Researcher: What surface does the binder cover on this DUF3052 domain-containing protein from Actinomyces graevenitzii? Here are the sequences.

Target: MSLNHDGTTSAATRLGFEAGQIIQEYYFDDDADMALRAQLEEALGNQLVDEDYADVVDGAIAWWREEDGGVDELTDLLVDVAANLDGEGLIWVFTPKARSAGAVSPIVVEEAAGNAGMHATSARQVSDAWSGVRISSRRK

Starting minibinder: PEELIKKLSKPKRQRIKRLYKPFLSEEGLEPGSEEAKEKFDEFYDFLMEKAKERGDEVLIDFLENVPPEVILYILELFR

Predicted structure:
């Protein structure tokens, strides 16, 4: 019965999100990977909440492109993301893959995470068009 | 202007708002200042450039077919 949740061993599950979590989505637009979004929502059993959600969340995803800003602007976003976390939380920053329009280096994301008091833990391709950097908010 | 704004999805309206901040930063302008308001035509051109870079036909069509003052309304500079 290893696949009772059947074909839902998705990129979203591999990202480390768990059923029942409330995950906040930032900077969503129609260039996002809709299949990845759908897989994530299915694995969570919840819809993603948007930037206006004002309560505690378990984690976040952000769709970040070069046009959205540099290190300082991404730092500001991660500070905002942290404001809705209850302590520790898992964050993914998705960027267009290397050598595509709007690509952002994982080094930029790592620097912004550090500036925001967080720790980038890994970087990988998460879909055909998107790379991602996994970030863990730190506790003292 | 509200009816025209509804033709653009919430994510697209949010993209316009979010692009305003990097535009102002790049120009060294303060949000809401008279200098920033004087740079509106340049912001429109910036938006078009960004829409074309992404191949965002929805945003391109909106920018080409909607009076520029609707963008000001989206940014909440008019109200």
């Amino acid at each position: 019965m290893s696949l009772n949740h059947d074909g839902t061993t998705s990129a979203a599950t591999r990202l480390g999100f768990e059923a029942g979590q409330i995950i906040q989505e930032y900077y969503f637009d129609d260039d996002a990977d809709m299949a990845l979004r759908a897989q994530l929502e299915e694995a969570l059993g919840n819809q993603l909440v948007d930037e206006d959600y004002a309560d505690v969340v378990d984690g976040a995803i952000a769709w970040w492109r070069e046009e959205d800003g540099g290190v300082d602007e991404l730092t500001d976003l991660l500070v905002d993301v942290a404001a809705n976390l209850d302590g520790e939380g898992l964050i993914w920053v998705f960027t267009p893959k290397a050598r595509s329009a709007g690509a952002v280096s994982p080094i930029v994301v790592e620097e912004a995470a550090g500036n925001a008091g967080m720790h980038a833990t890994s970087a990988r391709q998460v879909s055909d068009a998107w790379s991602g950097v996994r970030i863990s908010s730190r506790r003292k | 202007p509200e009816e025209l704004i509804k033709k653009l999805s919430k994510p697209k309206r949010q993209r316009i708002k979010r692009l305003y901040k990097p535009f102002l930063s790049e120009e060294g302008l303060e949000p809401g200042s008279e200098e920033a308001k004087e740079k509106f035509d340049e912001f429109y051109d910036f938006l078009m450039e960004k829409a074309k870079e992404r191949g965002d036909e929805v945003l391109i069509d909106f920018l080409e077919n909607v009076p520029p003052e609707v963008i000001l309304y989206i940014l909440e500079l008019f109200r």

Modeller: It covers an acidic patch: the target's loop from Tyr27 to Asp31, another around Glu51 and Asp52, and a helix bearing Glu67. The binder faces it mainly with its second and third helices. All structures and binding effects here are computed, not measured. Each mutant is built on and compared with the baseline, the best design so far.

Researcher: What does K12Y do? The binder's Lys12 rests against the target's Asp29 and forms salt bridges with Asp29 and Asp30.

Modeller: It is predicted to impair binding severely. The mutant has no reliable placement on the target, so its contacts are unknown. A bulky, neutral ring probably cannot replace a flexible, positive side chain between carboxylates.

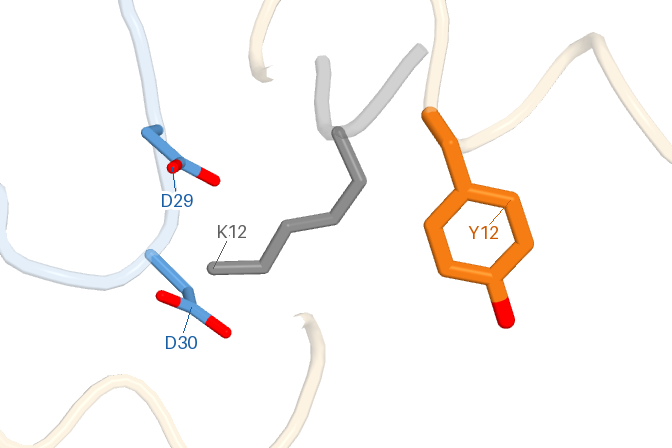
K12Y overlaid on the baseline pose near Asp29 and Asp30, with the old side chain gray, the new one orange and target residues blue. Each close-up shows one of several predicted models, with close polar atoms joined by dashes; a bond that most other predictions lack is treated as absent in the text.

Researcher: And L19K with R54S? Leu19 lies against the target's Glu67. Arg54 bridges to Asp29, Asp31 and Glu67, close to the target's similarly charged Arg65.

Modeller: The pair is predicted to impair binding greatly, leaving no dependable pose. Serine has neither arginine's reach nor its charge, but this mutant cannot apportion blame between the swaps.

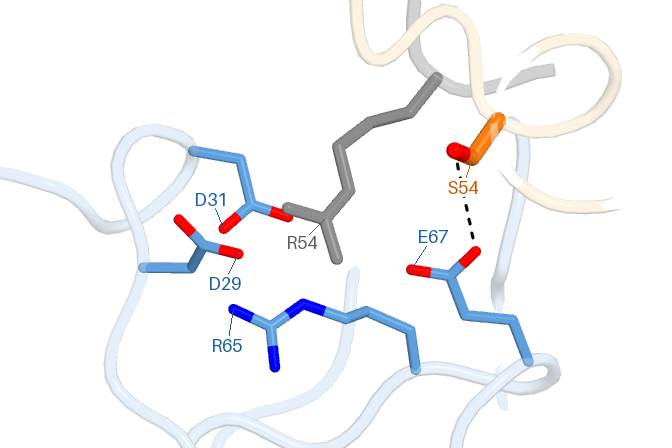
R54S near the target's Asp29, Asp31, Arg65 and Glu67.

Researcher: What about L19K alone, replacing the leucine beside Glu67?

Modeller: That is predicted to impair binding, though less than the pair, which suggests R54S adds its own cost. The placement is uncertain. Lysine beside glutamate looks attractive, but leucine may supply nonpolar packing that a charge cannot replace.

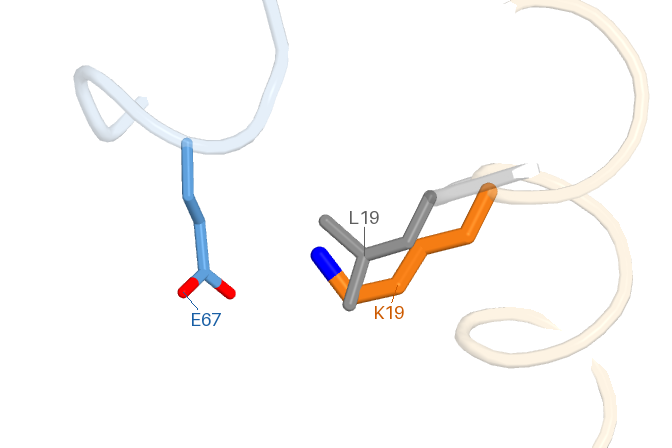
L19K beside the target's Glu67.

Researcher: Suppose we combine K12R and K50R. Lys12 pairs with Asp29 and Asp30, while Lys50 leans on Glu67.

Modeller: Although both charges are preserved, the swaps are predicted to impair binding sharply, and no clear pose emerges. Arginine's broad, flat tip may fit poorly at one site or both.

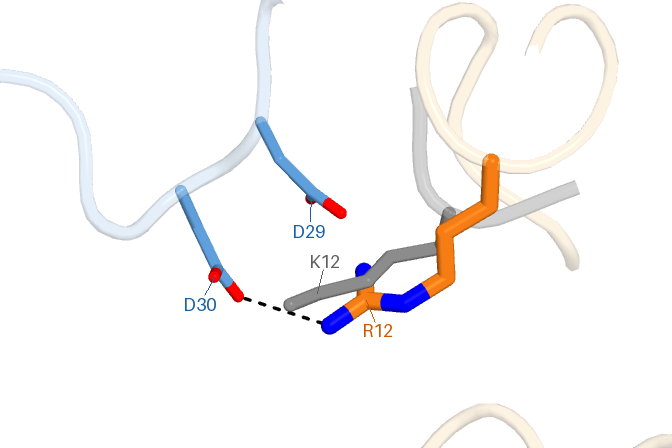
K12R near the target's Asp29 and Asp30.

Researcher: How about R18M with R54N? Arg18 sits against the target's Tyr27 and bridges to Glu51, and Arg54 reaches Asp29, Asp31 and Glu67.

Modeller: Together they are predicted to impair binding heavily, with no trustworthy arrangement of the complex. Neither replacement can form a salt bridge, a likely cause, though their separate effects are unknown.

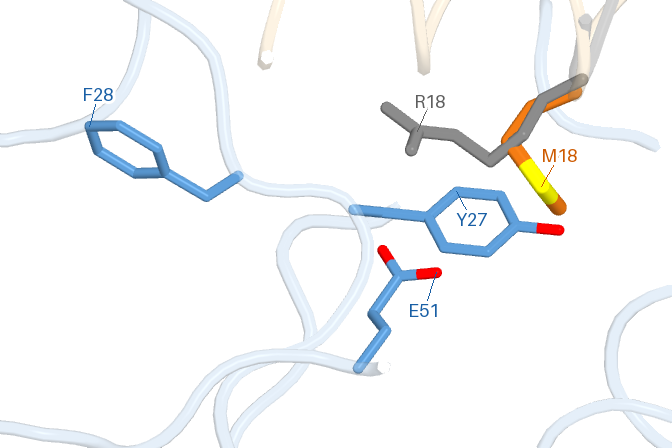
R18M overlaid on the baseline pose near the target's Tyr27, Phe28 and Glu51.

Researcher: What does L19H do where leucine meets Glu67?

Modeller: Histidine is predicted to impair binding, and the pose is unresolved. Taken with the lysine result, this suggests the site prefers a nonpolar side chain to a polar one. The starting design remains the baseline.

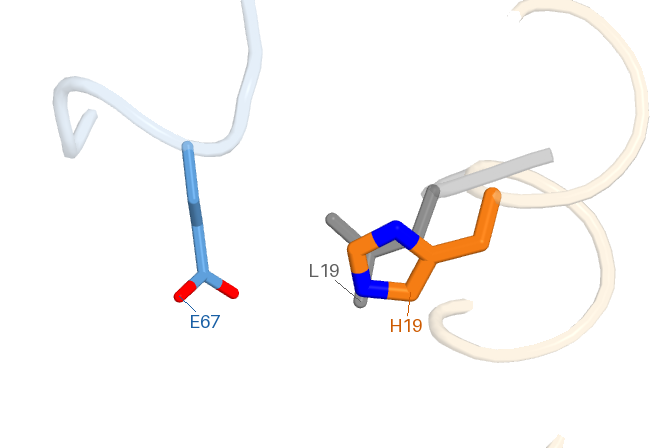
L19H beside the target's Glu67.

Researcher: What happens with Q14R and S25K? Gln14 has no lasting target contact, and Ser25 only grazes the target's Glu73.

Modeller: These swaps are predicted to improve binding, and both enter the baseline. Arg14 bridges to the target's Asp50 and Asp52 and lies along Glu51, while Lys25 still only brushes Glu73. Elsewhere, the binder's Pro11 gains contact with Asp29, and its Lys21 loses a bridge to the target's Asp76. Added positive charge plausibly suits these acidic edges, but neither swap is isolated.

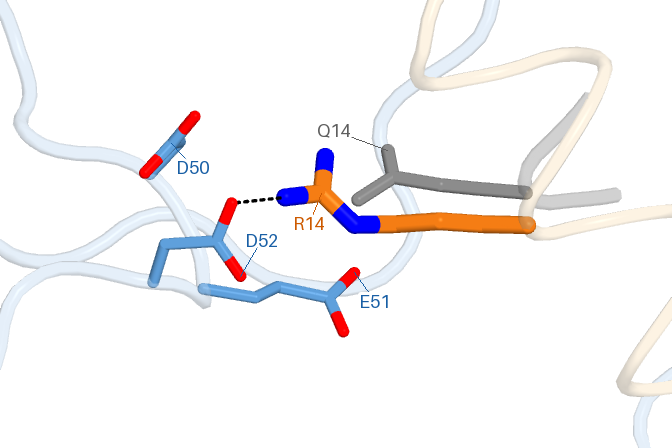
Q14R near the target's Asp50, Glu51 and Asp52.

Researcher: And P22V with K50L? Pro22 makes no consistent target contact, and Lys50 now only skims Glu67.

Modeller: This combination is predicted to improve binding and becomes the baseline. Leu50 settles against Glu67, and Val22 lightly touches the target's Asp68, Gly69 and Glu73. The binder's Arg15 gains bridges to Asp29 and Asp31, while Pro11 and Arg54 let go of Asp29, and Arg14 releases Asp50. Leucine may cover the nonpolar stem of Glu67, and replacing proline may ease the helix. Either could contribute.

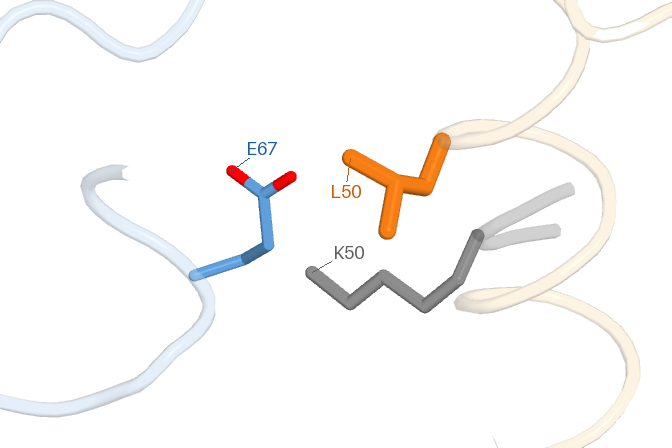
K50L beside the target's Glu67.

Researcher: What about R54A? In this baseline, Arg54 bridges to Glu67 and rests on the target's Ala101.

Modeller: On its own, that swap is predicted to impair binding drastically, and the mutant finds no convincing position. Alanine can reach neither partner. The serine and asparagine mutants fit the same inference, that this site needs a long, positive side chain.

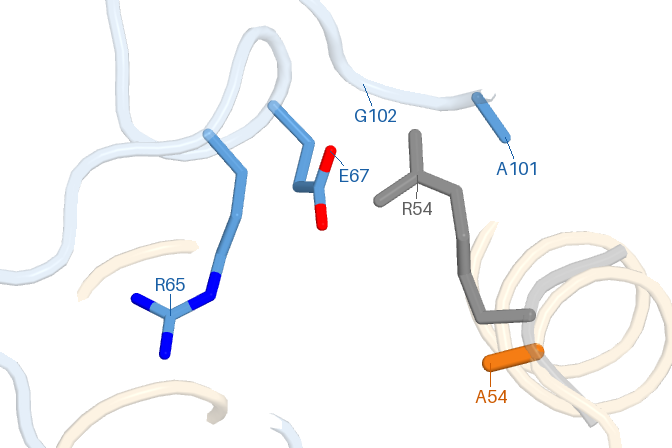
R54A overlaid on the baseline pose near the target's Arg65, Glu67, Ala101 and Gly102.

Researcher: What comes of K37E? Lys37, in the third helix, has no regular contact with the target.

Modeller: The charge reversal is predicted to improve binding, so it joins the baseline. Glu37 makes no regular target contact either, so the contacts do not explain the gain.

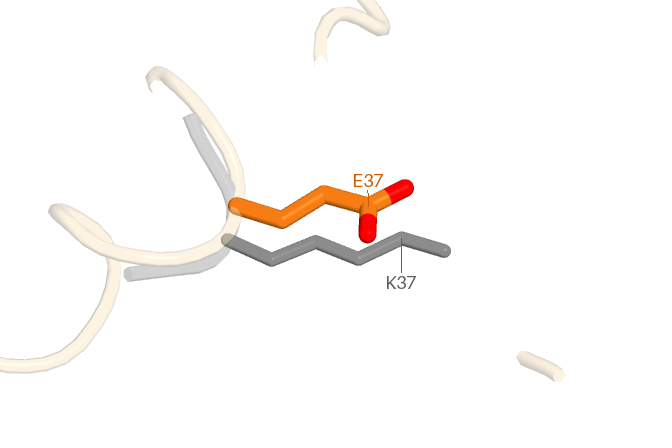
K37E, with no target residue close enough to draw.

Researcher: And K12H, where lysine still pairs with Asp29 and Asp30?

Modeller: Histidine here is predicted to impair binding markedly, by a large margin, with no reliable pose. It is shorter than lysine and mostly neutral. Alongside the tyrosine and arginine mutants, this suggests a need for both lysine's charge and its slender shape, although arginine comes only with another swap.

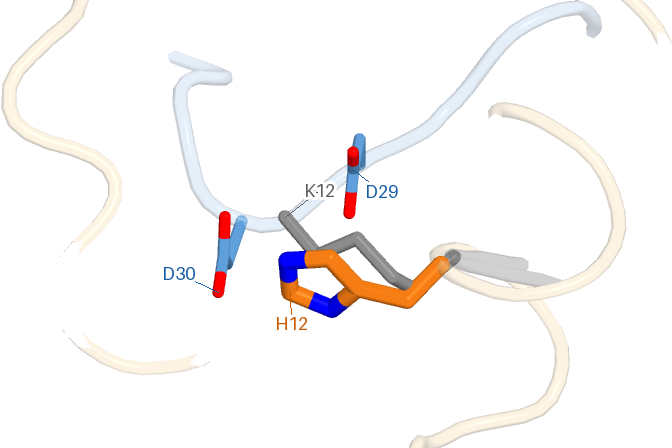
K12H overlaid on the baseline pose near the target's Asp29 and Asp30.

Researcher: What about R14L with R15L? Arg14 touches Glu51 and bridges to Asp52. Arg15 bridges to Asp29, Asp31, Glu67 and Asp68, while lying against the target's Arg65.

Modeller: The leucines are predicted to impair binding severely, and the binder's placement becomes unclear. Losing this network probably leaves carboxylates without partners, outweighing any relief of repulsion from Arg65. Each arginine's share is unknown.

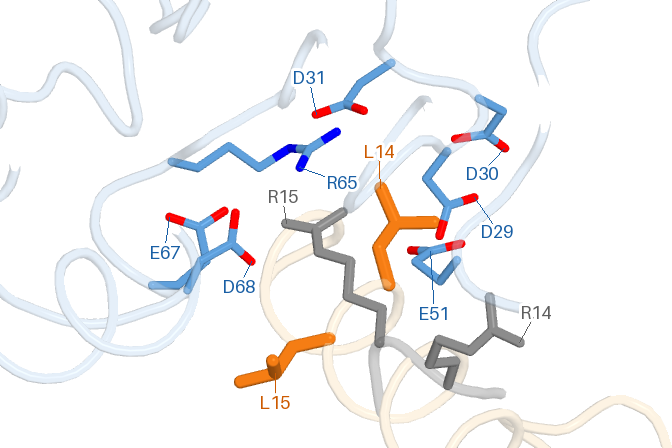
R14L and R15L near the target's Asp29, Asp30, Asp31, Glu51, Arg65, Glu67 and Asp68.

Researcher: How do D41A and E76K fare together? Neither the binder's Asp41, in the third helix, nor its Glu76, in a loop, keeps contact with the target.

Modeller: They are predicted to impair binding greatly, yielding no credible pose. The contacts offer no explanation, but a more positive binder is evidently not always favored.

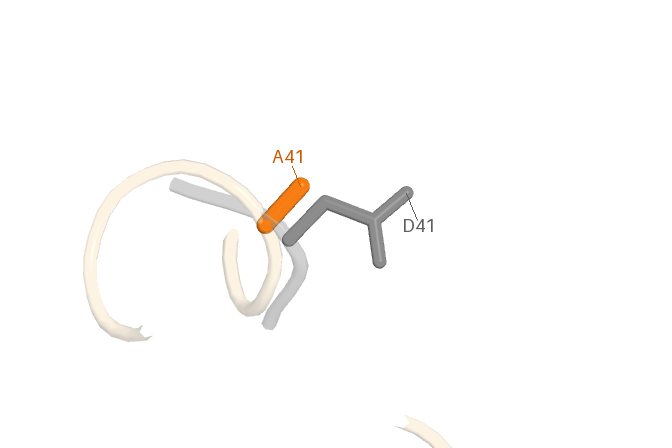
D41A overlaid on the baseline pose, with no target residue close enough to draw.

Researcher: And D41A alone, at that position away from the target?

Modeller: It is predicted to leave binding about the same and is not kept. Ala41 also stays clear of the target. That points to E76K, alone or in combination, as the source of the pair's loss.

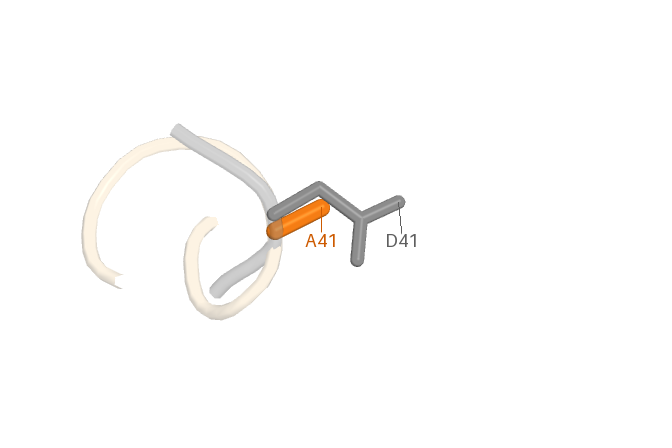
D41A, with no target residue near enough to show.

Researcher: What about P11K with K25S? Pro11 sits on the target's Phe28, and Lys25 now bridges to Asp72 and Glu73.

Modeller: This mutant is predicted to impair binding sharply and has no well-defined pose. Proline's compact ring probably suits the aromatic surface better than lysine does, and serine gives up the salt bridges. Either loss could matter.

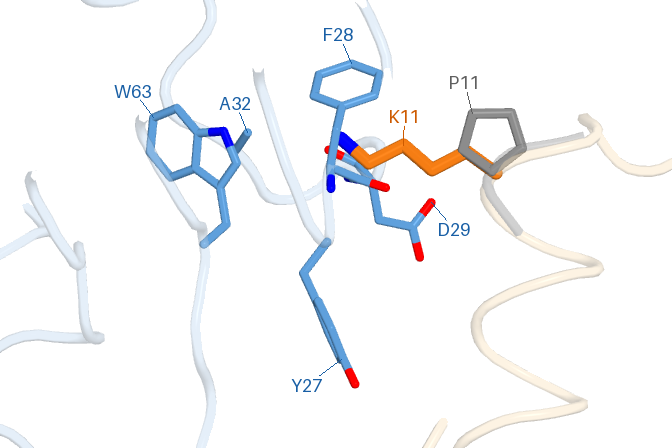
P11K overlaid on the baseline pose near the target's Tyr27, Phe28, Asp29, Ala32 and Trp63.

Researcher: And I71F? Ile71, in the fifth helix, has no persistent target contact.

Modeller: Binding is predicted to stay essentially unchanged, so the baseline stands. Phe71 likewise remains off the interface, which probably explains the indifference.

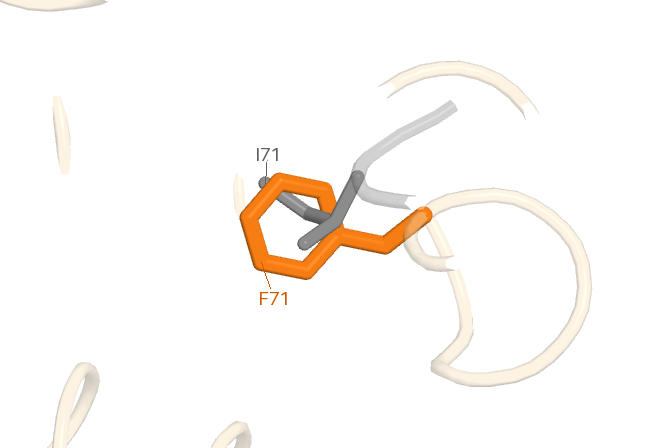
I71F, with no target residue close enough to draw.

Researcher: Which design is best overall?

Modeller: The baseline carrying Q14R, P22V, S25K, K37E and K50L. It is predicted to improve binding greatly over the start, with a confidently modelled interface.

Final minibinder: PEELIKKLSKPKRRRIKRLYKVFLKEEGLEPGSEEAEEKFDEFYDFLMELAKERGDEVLIDFLENVPPEVILYILELFR

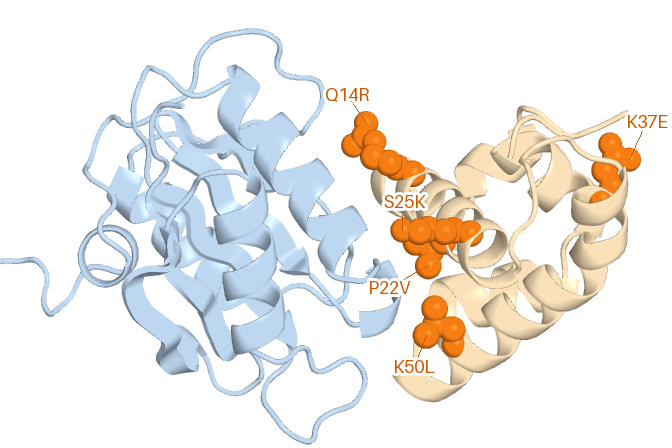
The final complex, with the target pale blue, the binder pale orange and side chains that differ from the start as orange spheres.

Researcher: So what does this target want from a binder?

Modeller: The predictions favor precisely placed positive side chains. The clearest cases are the binder's Lys12, against the target's Asp29 and Asp30, and its Arg54, against Glu67. Arg15 spans the central acidic cluster, Lys10, Arg14 and Arg18 serve the Glu51 and Asp52 loop, and Lys25 reaches Asp72 and Glu73, though none of these is assessed alone. Nonpolar contacts complete the fit, with Pro11 on Phe28 and both Leu19 and Leu50 against Glu67.

The predictions argue against rings at binder position 12, short neutral residues at 54 and polar ones at 19. They also caution against assuming that arginine can stand in for lysine, or that extra positive charge helps wherever it is placed.